Target: DUF1064 domain-containing protein from Pseudomonadota (the sequence may be one domain of it): MAGFSRNSVEGKAASGRLALGRLKTGERNKTEQQYEAMLEDMRIAGDVLWYRFEGVKLRLADNTFYTPDFAVMLATGLMEMHEVKGFWQDDARVKIKVAAELYPFRFIAAVPRKKKDGGGWHVEVFE
Starting design, a nanobody, with residues counted sequentially along the chain: EVQLVESGGGVVQPGGSLRLSCVASRITLRHNLMAWYRQTPGNQRDWLATIRSPLLTGYADSVKGRFTVSRDNAKNTVYLQMNSLRPEDTALYYCRDYDTGYWGQGTLVTVSS

Predicted starting complex, target first:
């Protein structure tokens, strides 16, 4: 129950976050959870309108599909598909490249950067 | 219409440093995925660095550790800090806004003794 003396929108935002960004337990690895926390911060800040973990499944060919880790809509209305990698695998890069050729979305891969290198995420754009 | 204007290029000796600026007009760069490229005569533009935020950056292997991309949203500006410059860094440097597809006109960097 939301308290009647709500001090700020922050308390309500946390509740709304659970409705929008609810994690599917056991379906996200730790790296994806960290990335999602960053996406949620961007959503609260107004930079991201909407995101969903595995929110779209893209057909690449008969019986061949690709589910990006996150579907992300920016405040500008642009749709991006974000692939979060602890380490690159060749087959994942192939599917991203094929998807980028077939669909009008921007595809981005993000790899965690070591703390000594400034932390955050190294990004690569597929177009 | 969107306009990106690079500046800060010039002539510098090997081992030197330069900071390039890319100022945007008619758009707010707040969340745009921005990049720096460079081009030498007769070649395609080479990607160097990409930024959305301080937490979301990327670098080509050829410049990693020497170049740093950053942004100042209050000034609607993206920067490229270039350190330890080498003669092979001599090129025309371009700013690109992935969200709009626009390119700047370029700023020339010459690294020579």
């Amino acid at each position: 129950m939301a308290g009647f003396s709500r001090n700020s929108v922050e308390g309500k935002a946390a509740s709304g976050r659970l409705a929008l960004g609810r994690l599917k337990t056991g379906e996200r690895n730790k790296t994806e959870q960290q990335y999602e926390a960053m996406l949620e911060d961007m959503r609260i800040a107004g930079d991201v309108l909407w995101y969903r973990f595995e929110g779209v499944k893209l057909r690449l060919a008969d019986n061949t599909f690709y589910t990006p880790d996150f579907a992300v809509m920016l405040a500008t209305g642009l749709m991006e598909m974000h692939e979060v990698k602890g380490f690159w695998q060749d087959d994942a890069r192939v599917k991203i490249k094929v998807a980028a050729e077939l669909y009008p979305f921007r595809f981005i891969a993000a790899v965690p950067r070591k703390k000594k290198d400034g932390g955050g995420w190294h990004v690569e754009v597929f177009e | 219409e969107v306009q990106l204007v690079e500046s800060g290029g010039g002539v510098v000796q090997p081992g030197g440093s330069l900071r390039l600026s890319c100022v945007a007009s008619r758009i707010t760069l707040r969340h745009n995925l921005m990049a720096w490229y460079r081009q030498t005569p007769g070649n395609q533009r080479d990607w160097l660095a990409t930024i959305r935020s301080p937490l979301l950056t990327g670098y080509a292997d050829s410049v990693k550790g020497r170049f740093t991309v950053s942004r100042d949203n209050a000034k609607n500006t993206v920067y490229l800090q270039m350190n330890s410059l080498r003669p092979e860094d001599t090129a025309l440097y371009y700013c690109r806004d992935y969200d709009t597809g626009y390119w700047g006109q370029g700023t020339l960097v010459t690294v020579s003794s």

Everything said here about structure or binding was computed by a structure prediction model; none of it was measured in a laboratory.

## Trial 1: L33T and Y98T

The L33T/Y98T variant of the binder was predicted to engage the target far less strongly than the current lead, which at this point was the starting design. L33 sat in CDR1, where its side chain rested against the target's R106 and V125. Y98 sat in CDR3, lying against the target's E127 and forming a hydrogen bond from its own backbone to R106. With threonine at both positions, the model gave no trustworthy placement of the binder, so there were no new contacts to compare. Both mutations replaced a large side chain with a small one, and the likely reason is a loss of contact area along the R106, V125 and E127 stretch. The trial could not say which of the two did more harm. The starting design stayed the current lead.

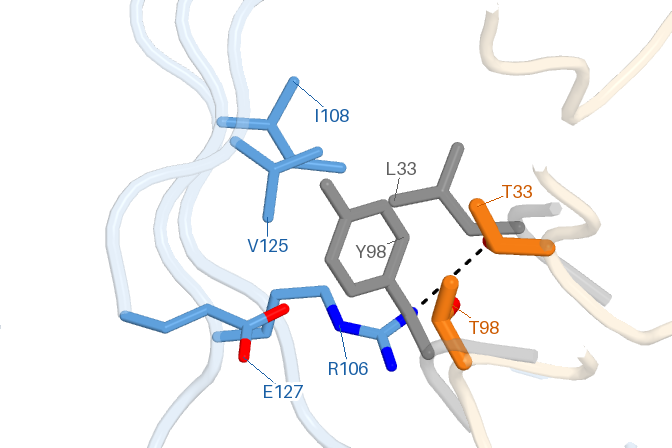
Close-up of L33T and Y98T, with the old side chains in gray, the new ones in orange and target residues R106, I108, V125 and E127 in blue. These views use one predicted model apiece and draw its polar contacts as dashes; the description keeps to bonds found in a majority of the models.

## Trial 2: D99S

Our calculations indicated that D99S, in CDR3, strongly disfavored complex formation with the target compared with the current lead. D99 formed a salt bridge with the target's R106, although it also lay near the target's E80, another negative charge. S99 still reached R106, but only through a hydrogen bond. Serine carries no charge, so the mutation removed both the attraction to R106 and the repulsion from E80. The large predicted loss suggests that the attraction mattered more. D99 was kept.

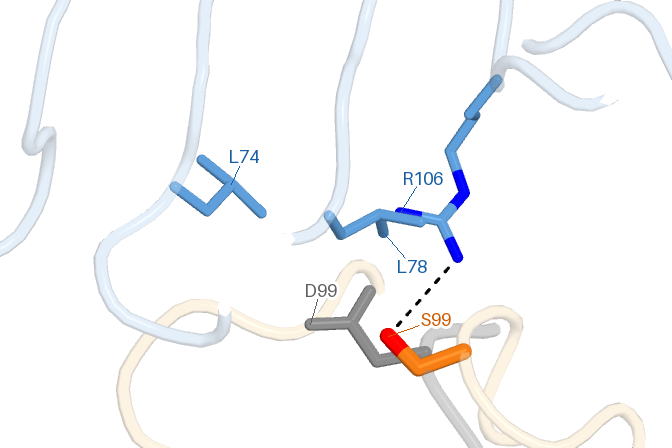
Close-up of D99S, with target residues L74, L78 and R106.

## Trial 3: Y98P

The Y98P variant showed poorer predicted binding than the current lead, a plain loss rather than a drastic one. Y98, in CDR3, had lain against the target's E127 and made its backbone hydrogen bond to R106. P98 did neither: it kept only a marginal contact with R106. Proline is smaller than tyrosine and has no aromatic ring, so the reduced contact probably accounts for at least part of the loss. This was position 98 changed alone, which the first trial had not offered. The starting design remained the current lead.

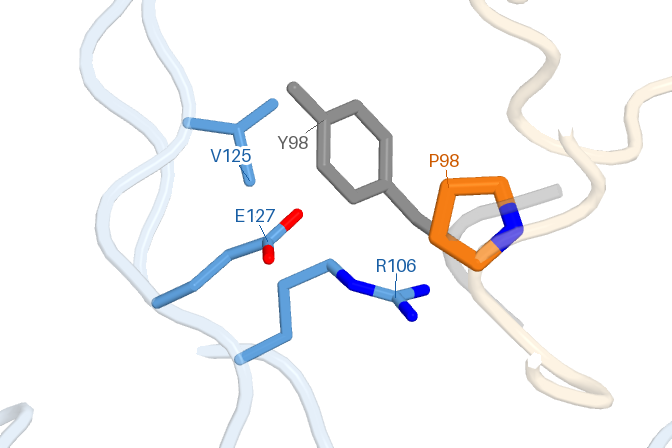
Close-up of Y98P, with target residues R106, V125 and E127.

## Trial 4: G58D

The G58D variant of the binder was predicted to engage the target far less strongly than the current lead did. G58, in CDR2, had only a slight contact with H122 and V123 on one of the target's strands. D58 rested firmly against both of those residues, so on paper the mutation added contact. The contacts therefore do not explain the result. What can be said is that aspartate brought bulk and a negative charge to a spot where the binder had no side chain beyond a hydrogen, and that the model strongly disfavored the change. G58 was kept.

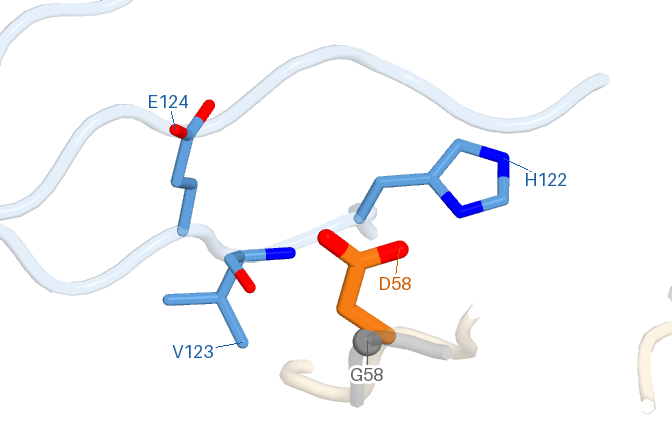
Close-up of G58D, with target residues H122, V123 and E124.

## Trial 5: L33F and Y59W

Our calculations indicated that L33F and Y59W together favored complex formation with the target, relative to the current lead. In CDR1, L33 had touched the target's R106 and V125; F33 kept both and added I108, a nonpolar neighbor on the target's strands. In CDR2, Y59 had been listed only with a backbone hydrogen bond to H122, whereas the side chain of W59 lay against R113 and H122. Both new side chains are large and aromatic, and the wider contact they made is a plausible reason for the predicted gain. Because they arrived together, the credit could not be divided between them. Both mutations were carried forward, and the current lead now had F33 and W59.

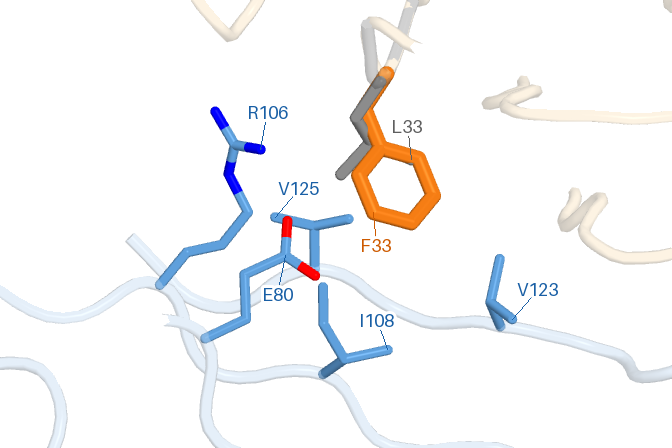
Close-up of L33F, with target residues E80, R106, I108, V123 and V125.

## Trial 6: W59S

The W59S variant showed essentially unchanged predicted binding against the current lead. W59, in CDR2, had its side chain against the target's R113 and H122. S59 gave up that contact, and its backbone made a hydrogen bond to H122 instead. Swapping a large aromatic side chain for a small polar one with so little effect suggests that the side chain at position 59 contributed little to the predicted strength. It also makes L33F the likelier source of the gain in the previous trial, though L33F was never tested by itself. With no improvement to adopt, W59 stayed in the current lead.

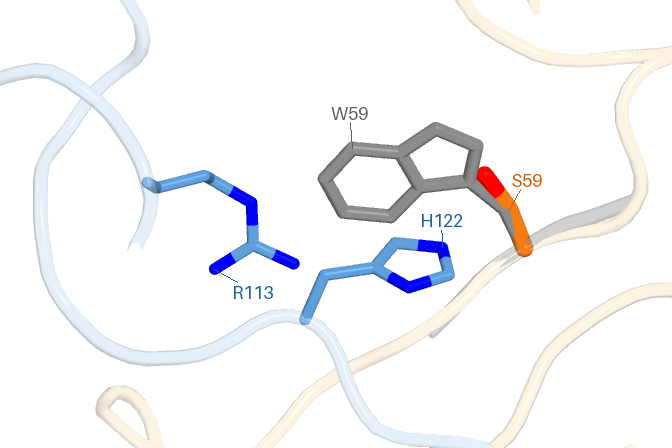
Close-up of W59S, with target residues R113 and H122.

## Trial 7: Y98M

The Y98M variant of the binder was predicted to engage the target more strongly than the current lead did. In this lead, Y98 in CDR3 lay against the target's V125 and E127, with its backbone bonded to R106. M98 kept every one of those contacts, so the contact list does not show where the gain came from. One possibility is that methionine, a nonpolar and flexible side chain, suited V125 better than tyrosine with its polar hydroxyl. M98 was carried forward and joined F33 and W59 in the current lead.

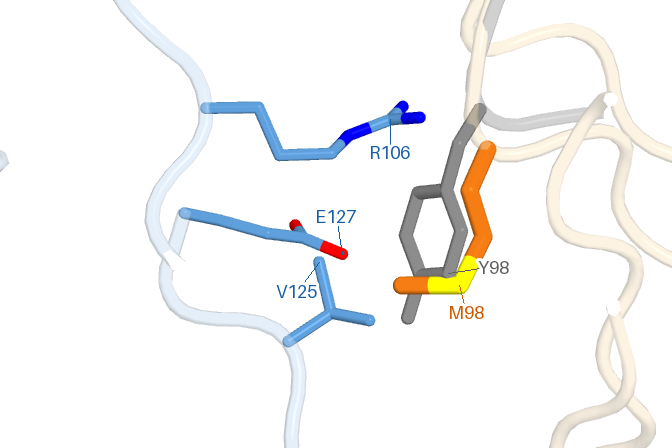
Close-up of Y98M, with target residues R106, V125 and E127.

## Trial 8: L56G

Our calculations indicated that L56G, in CDR2, strongly disfavored complex formation with the target compared with the current lead. L56 had been surrounded by the target's Y35 and M38, on a helix, and by W121 and V123 on a strand. G56 kept only faint contact with W121 and V123 and lost the helix entirely. Neighboring residues partly shifted: P54 came to rest on M42 and L55 on V123, while H31 lost its contacts with L74 and T76, and M98 lost V125. Glycine has no side chain to fill a nonpolar pocket, which probably explains the large predicted loss. L56 was kept.

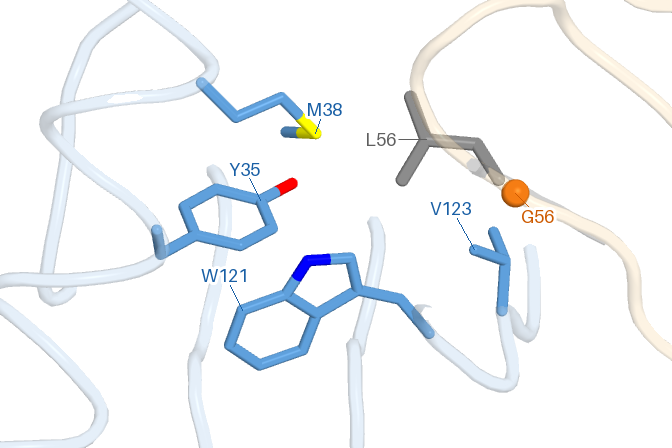
Close-up of L56G, with target residues Y35, M38, W121 and V123.

## Trial 9: F33E and L56R

The F33E/L56R variant showed far poorer predicted binding than the current lead. F33 in CDR1 had been set against the target's R106, I108 and V125, and L56 in CDR2 against Y35, M38, W121 and V123. The model found no reliable arrangement for the variant, so neither E33 nor R56 could be assigned any contacts. Both mutations placed a charge where a nonpolar side chain had met largely nonpolar target residues, a poor match that likely contributed. The two were not separated, although the previous trial had already shown position 56 to be sensitive. Neither mutation was adopted.

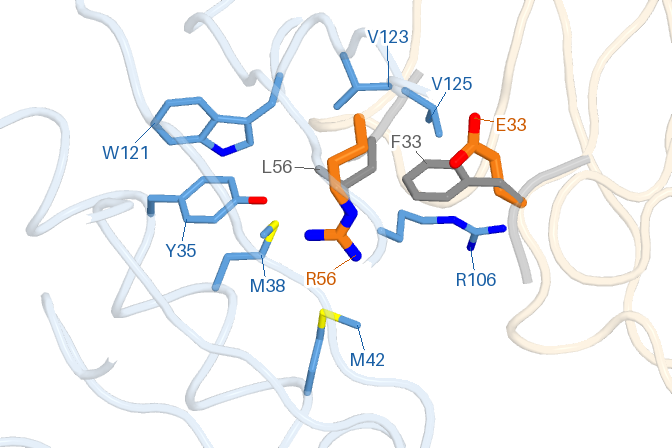
Close-up of L56R and F33E, with the variant laid onto the earlier design's pose and target residues Y35, M38, M42, R106, W121, V123 and V125.

## Trial 10: F33E and T57I

The F33E/T57I variant of the binder was predicted to engage the target far less strongly than the current lead did. F33 held the same nonpolar contacts as before. T57, in CDR2, was richly bonded: its backbone paired with the backbones of the target's W121 and V123 and also bonded to R113, and its side chain made a further hydrogen bond to R113. No dependable pose came out for the variant, leaving the new contacts unknown. Isoleucine cannot form a side-chain hydrogen bond, and glutamate put a charge beside I108 and V125, so either mutation could have done the damage. The current lead was unchanged.

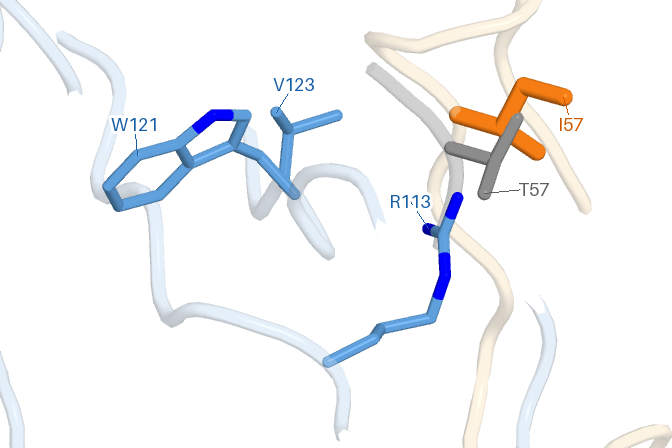
Close-up of T57I, with target residues R113, W121 and V123.

## Trial 11: H31I

Our calculations indicated that H31I, in CDR1, favored complex formation with the target relative to the current lead. H31 had touched the target's D47, L74 and T76. I31 kept D47 and L74 and let go of T76, so the predicted gain came with one contact fewer. A likely reason is that nonpolar isoleucine was a better partner for L74 than the more polar histidine. I31 was carried forward, and the current lead now had I31, F33, W59 and M98.

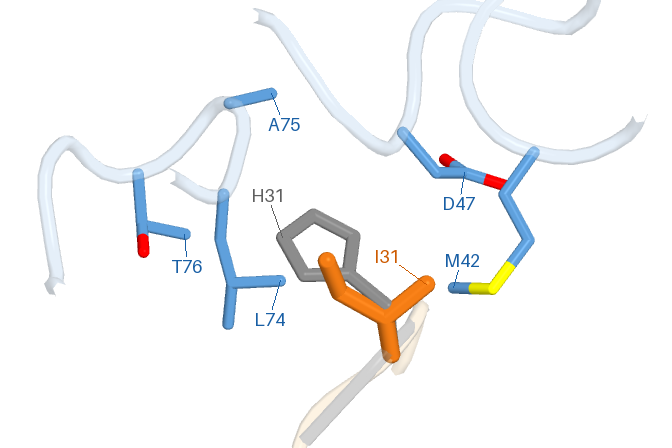
Close-up of H31I, with target residues M42, D47, L74, A75 and T76.

## Trial 12: R52H

The R52H variant showed far poorer predicted binding than the current lead. R52, in CDR2, formed a salt bridge with the target's E80, despite lying close to R106, which is also positively charged. H52 still reached E80, but through a hydrogen bond only, and W59 lost its backbone hydrogen bond to H122. Histidine is shorter than arginine and much less reliably charged, so the weakened pairing with E80 is the probable cause. R52 was kept.

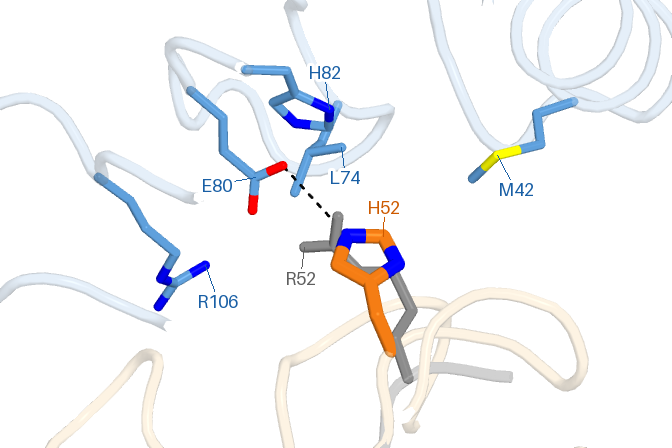
Close-up of R52H, with target residues M42, L74, E80, H82 and R106.

## Trial 13: L55I

The L55I variant of the binder was predicted to engage the target about as strongly as the current lead did. L55, in CDR2, touched the target's M38, and its backbone paired with that of W121. I55 kept both and added contact with G120, while W59 lost its backbone hydrogen bond to H122. Leucine and isoleucine are both nonpolar and nearly the same size, which fits the neutral result. L55 stayed in the current lead.

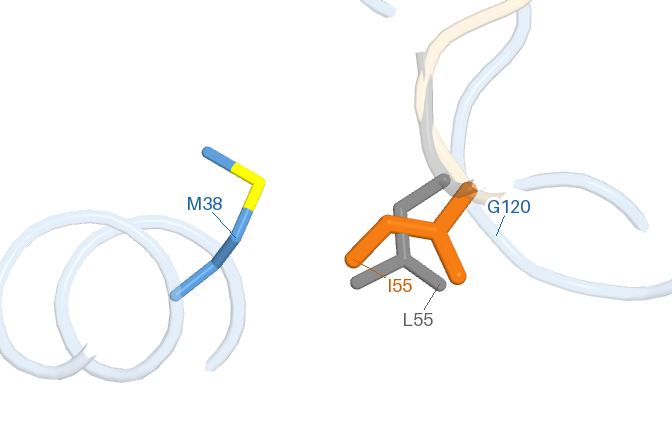
Close-up of L55I, with target residues M38 and G120.

## Trial 14: L55M and D99Y

Our calculations indicated that L55M and D99Y together strongly disfavored complex formation with the target compared with the current lead. M55 moved from M38 to G120 while keeping the backbone pairing with W121. In CDR3, D99 lost its salt bridge with the target's R106; Y99 instead lay against L74, A75 and T76 and made a backbone hydrogen bond to T76. R52 was also no longer close to R106. The loss of the negative charge opposite R106 is the likelier cause, since D99S alone had also been predicted to be far worse, but L55M was not tested apart from it. Neither mutation was adopted.

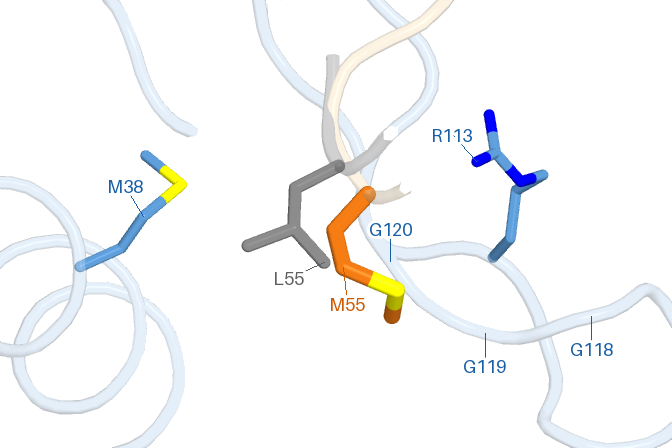
Close-up of L55M, with target residues M38, R113, G118, G119 and G120.

## Trial 15: P54A and L56P

The P54A/L56P variant showed far poorer predicted binding than the current lead. Both positions lay in CDR2. P54 had only grazed the target's R113, whereas L56 was lodged against M38, W121 and V123. The prediction for the variant was too uncertain to yield contacts for A54 or P56. Given how little P54 touched, the loss of leucine at position 56 was the more probable cause, in keeping with the earlier result for L56G. The pair was not split, so P54A cannot be cleared. The current lead kept P54 and L56.

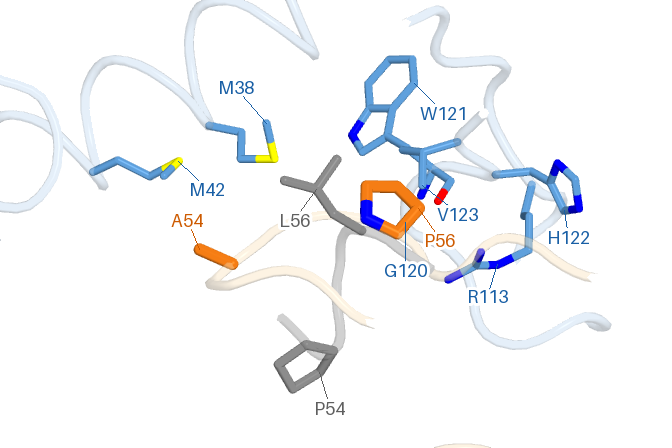
Close-up of L56P and P54A, with the variant laid onto the earlier design's pose and target residues M38, M42, R113, G120, W121, H122 and V123.

## Trial 16: R30Q and R52P

The R30Q/R52P variant of the binder was predicted to engage the target far less strongly than the current lead did. R30, in CDR1, formed a salt bridge with the target's D47, and R52, in CDR2, formed one with E80. The model could not place the variant with any assurance, so nothing is known of what Q30 or P52 might have touched. Glutamine and proline are both uncharged, so neither could restore a salt bridge, and that is the likely reason for the loss. R52H alone had already been strongly disfavored; the share due to R30Q stayed unknown. Both arginines were kept.

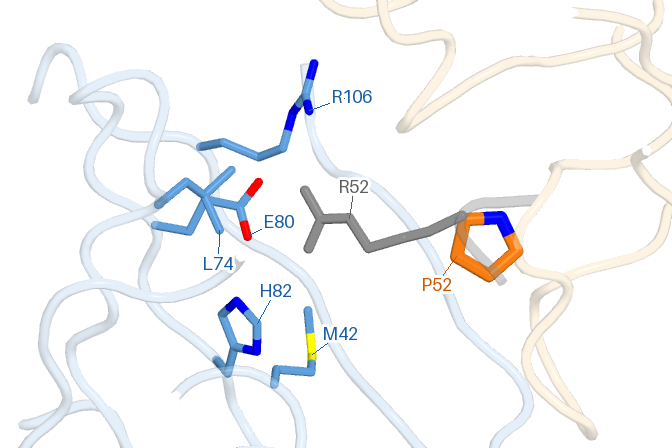
Close-up of R52P, with the variant laid onto the earlier design's pose and target residues M42, L74, E80, H82 and R106.

## Trial 17: I31H and R52L

Our calculations indicated that I31H and R52L together strongly disfavored complex formation with the target compared with the current lead. I31H restored the histidine of the starting design in CDR1, where I31 had been touching the target's D47 and L74. R52L removed the arginine that paired with E80. Again no convincing pose emerged, and the new contacts could not be read. Leucine has no charge to offer E80, which probably accounts for much of the loss, because designs with H31 had earlier been modelled in confident poses. Neither mutation was adopted.

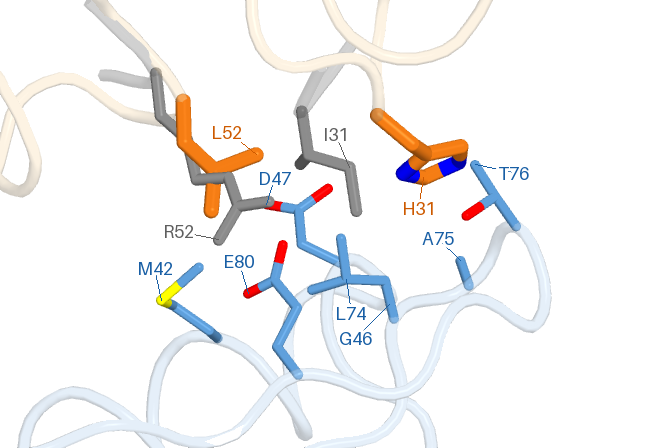
Close-up of R52L and I31H, with target residues M42, G46, D47, L74, A75, T76 and E80.

## Trial 18: F33Y and M98Y

The F33Y/M98Y variant showed poorer predicted binding than the current lead, a plain loss. In CDR1, F33 had touched the target's R106, I108 and V125; Y33 kept I108 and V125 but lost R106. In CDR3, Y98 held the same contacts as M98: V125, E127 and the backbone hydrogen bond to R106. L55 also lost its contact with M38. Both mutations added a polar hydroxyl near nonpolar target residues, which may have cost some of the predicted strength. The M98Y half fits the earlier gain from Y98M, but the two effects were not separated. The current lead was retained.

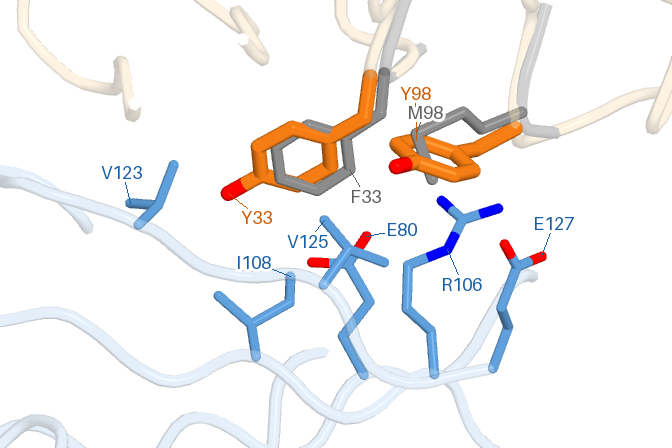
Close-up of F33Y and M98Y, with target residues E80, R106, I108, V123, V125 and E127.

## The overall best

The best design overall was the lead that emerged from trial 11, with H31I, L33F, Y59W and Y98M added to the starting sequence. It was predicted to bind far more strongly than the starting design, in a confidently modelled complex.

Final design: EVQLVESGGGVVQPGGSLRLSCVASRITLRINFMAWYRQTPGNQRDWLATIRSPLLTGWADSVKGRFTVSRDNAKNTVYLQMNSLRPEDTALYYCRDMDTGYWGQGTLVTVSS

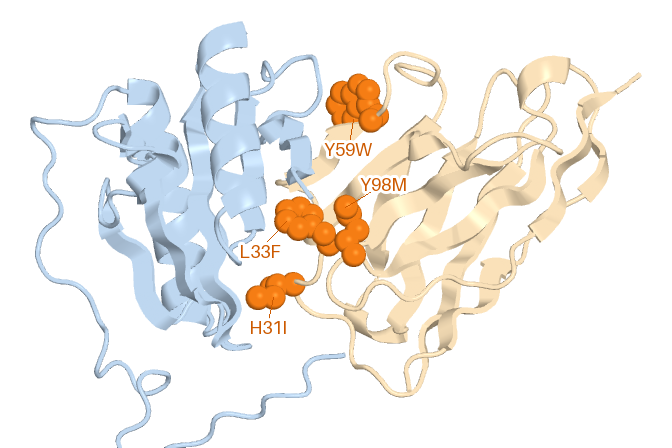
The whole final complex, with the target in pale blue, the binder in pale orange and the side chains that differ from the start as orange spheres.

## What this target wants from a binder

The predictions favored a nonpolar center flanked by well-matched charges. Position 56 called for a leucine-sized nonpolar side chain against the target's M38, W121 and V123: glycine alone was far worse, and arginine and proline failed in company with other mutations. Position 33 appeared to favor phenylalanine against R106, I108 and V125, although every mutation there was made alongside another. Glutamate appeared in two failed pairs, and threonine and tyrosine in one losing pair each.

The charged positions were just as demanding. Position 52 needed arginine to pair with the target's E80; histidine alone was far worse, and proline and leucine were in failed pairs. Position 99 needed aspartate for R106; serine alone was far worse, and tyrosine failed alongside L55M. R30 and R96 formed salt bridges with D47 and E127 and are sensible to keep, but R30 was changed only in a pair and R96 never.

At position 98, methionine was favored over tyrosine, and proline was worse than tyrosine. At position 31, isoleucine was favored over histidine beside L74. Position 55 accepted leucine or isoleucine equally, while methionine there remained unresolved. Position 59 was permissive, with tryptophan and serine predicted to be equivalent. T57 is best left alone for its bonds to R113, W121 and V123, though its one mutation was paired with F33E.

The predictions advised against filling G58 with aspartate, stripping the charge from R52 or D99, and shrinking L56. They also gave a caution about reading contacts: G58D gained contact and was far worse, while H31I lost one and was better. What a side chain touches mattered less than whether its size, charge and polarity suited that part of the target.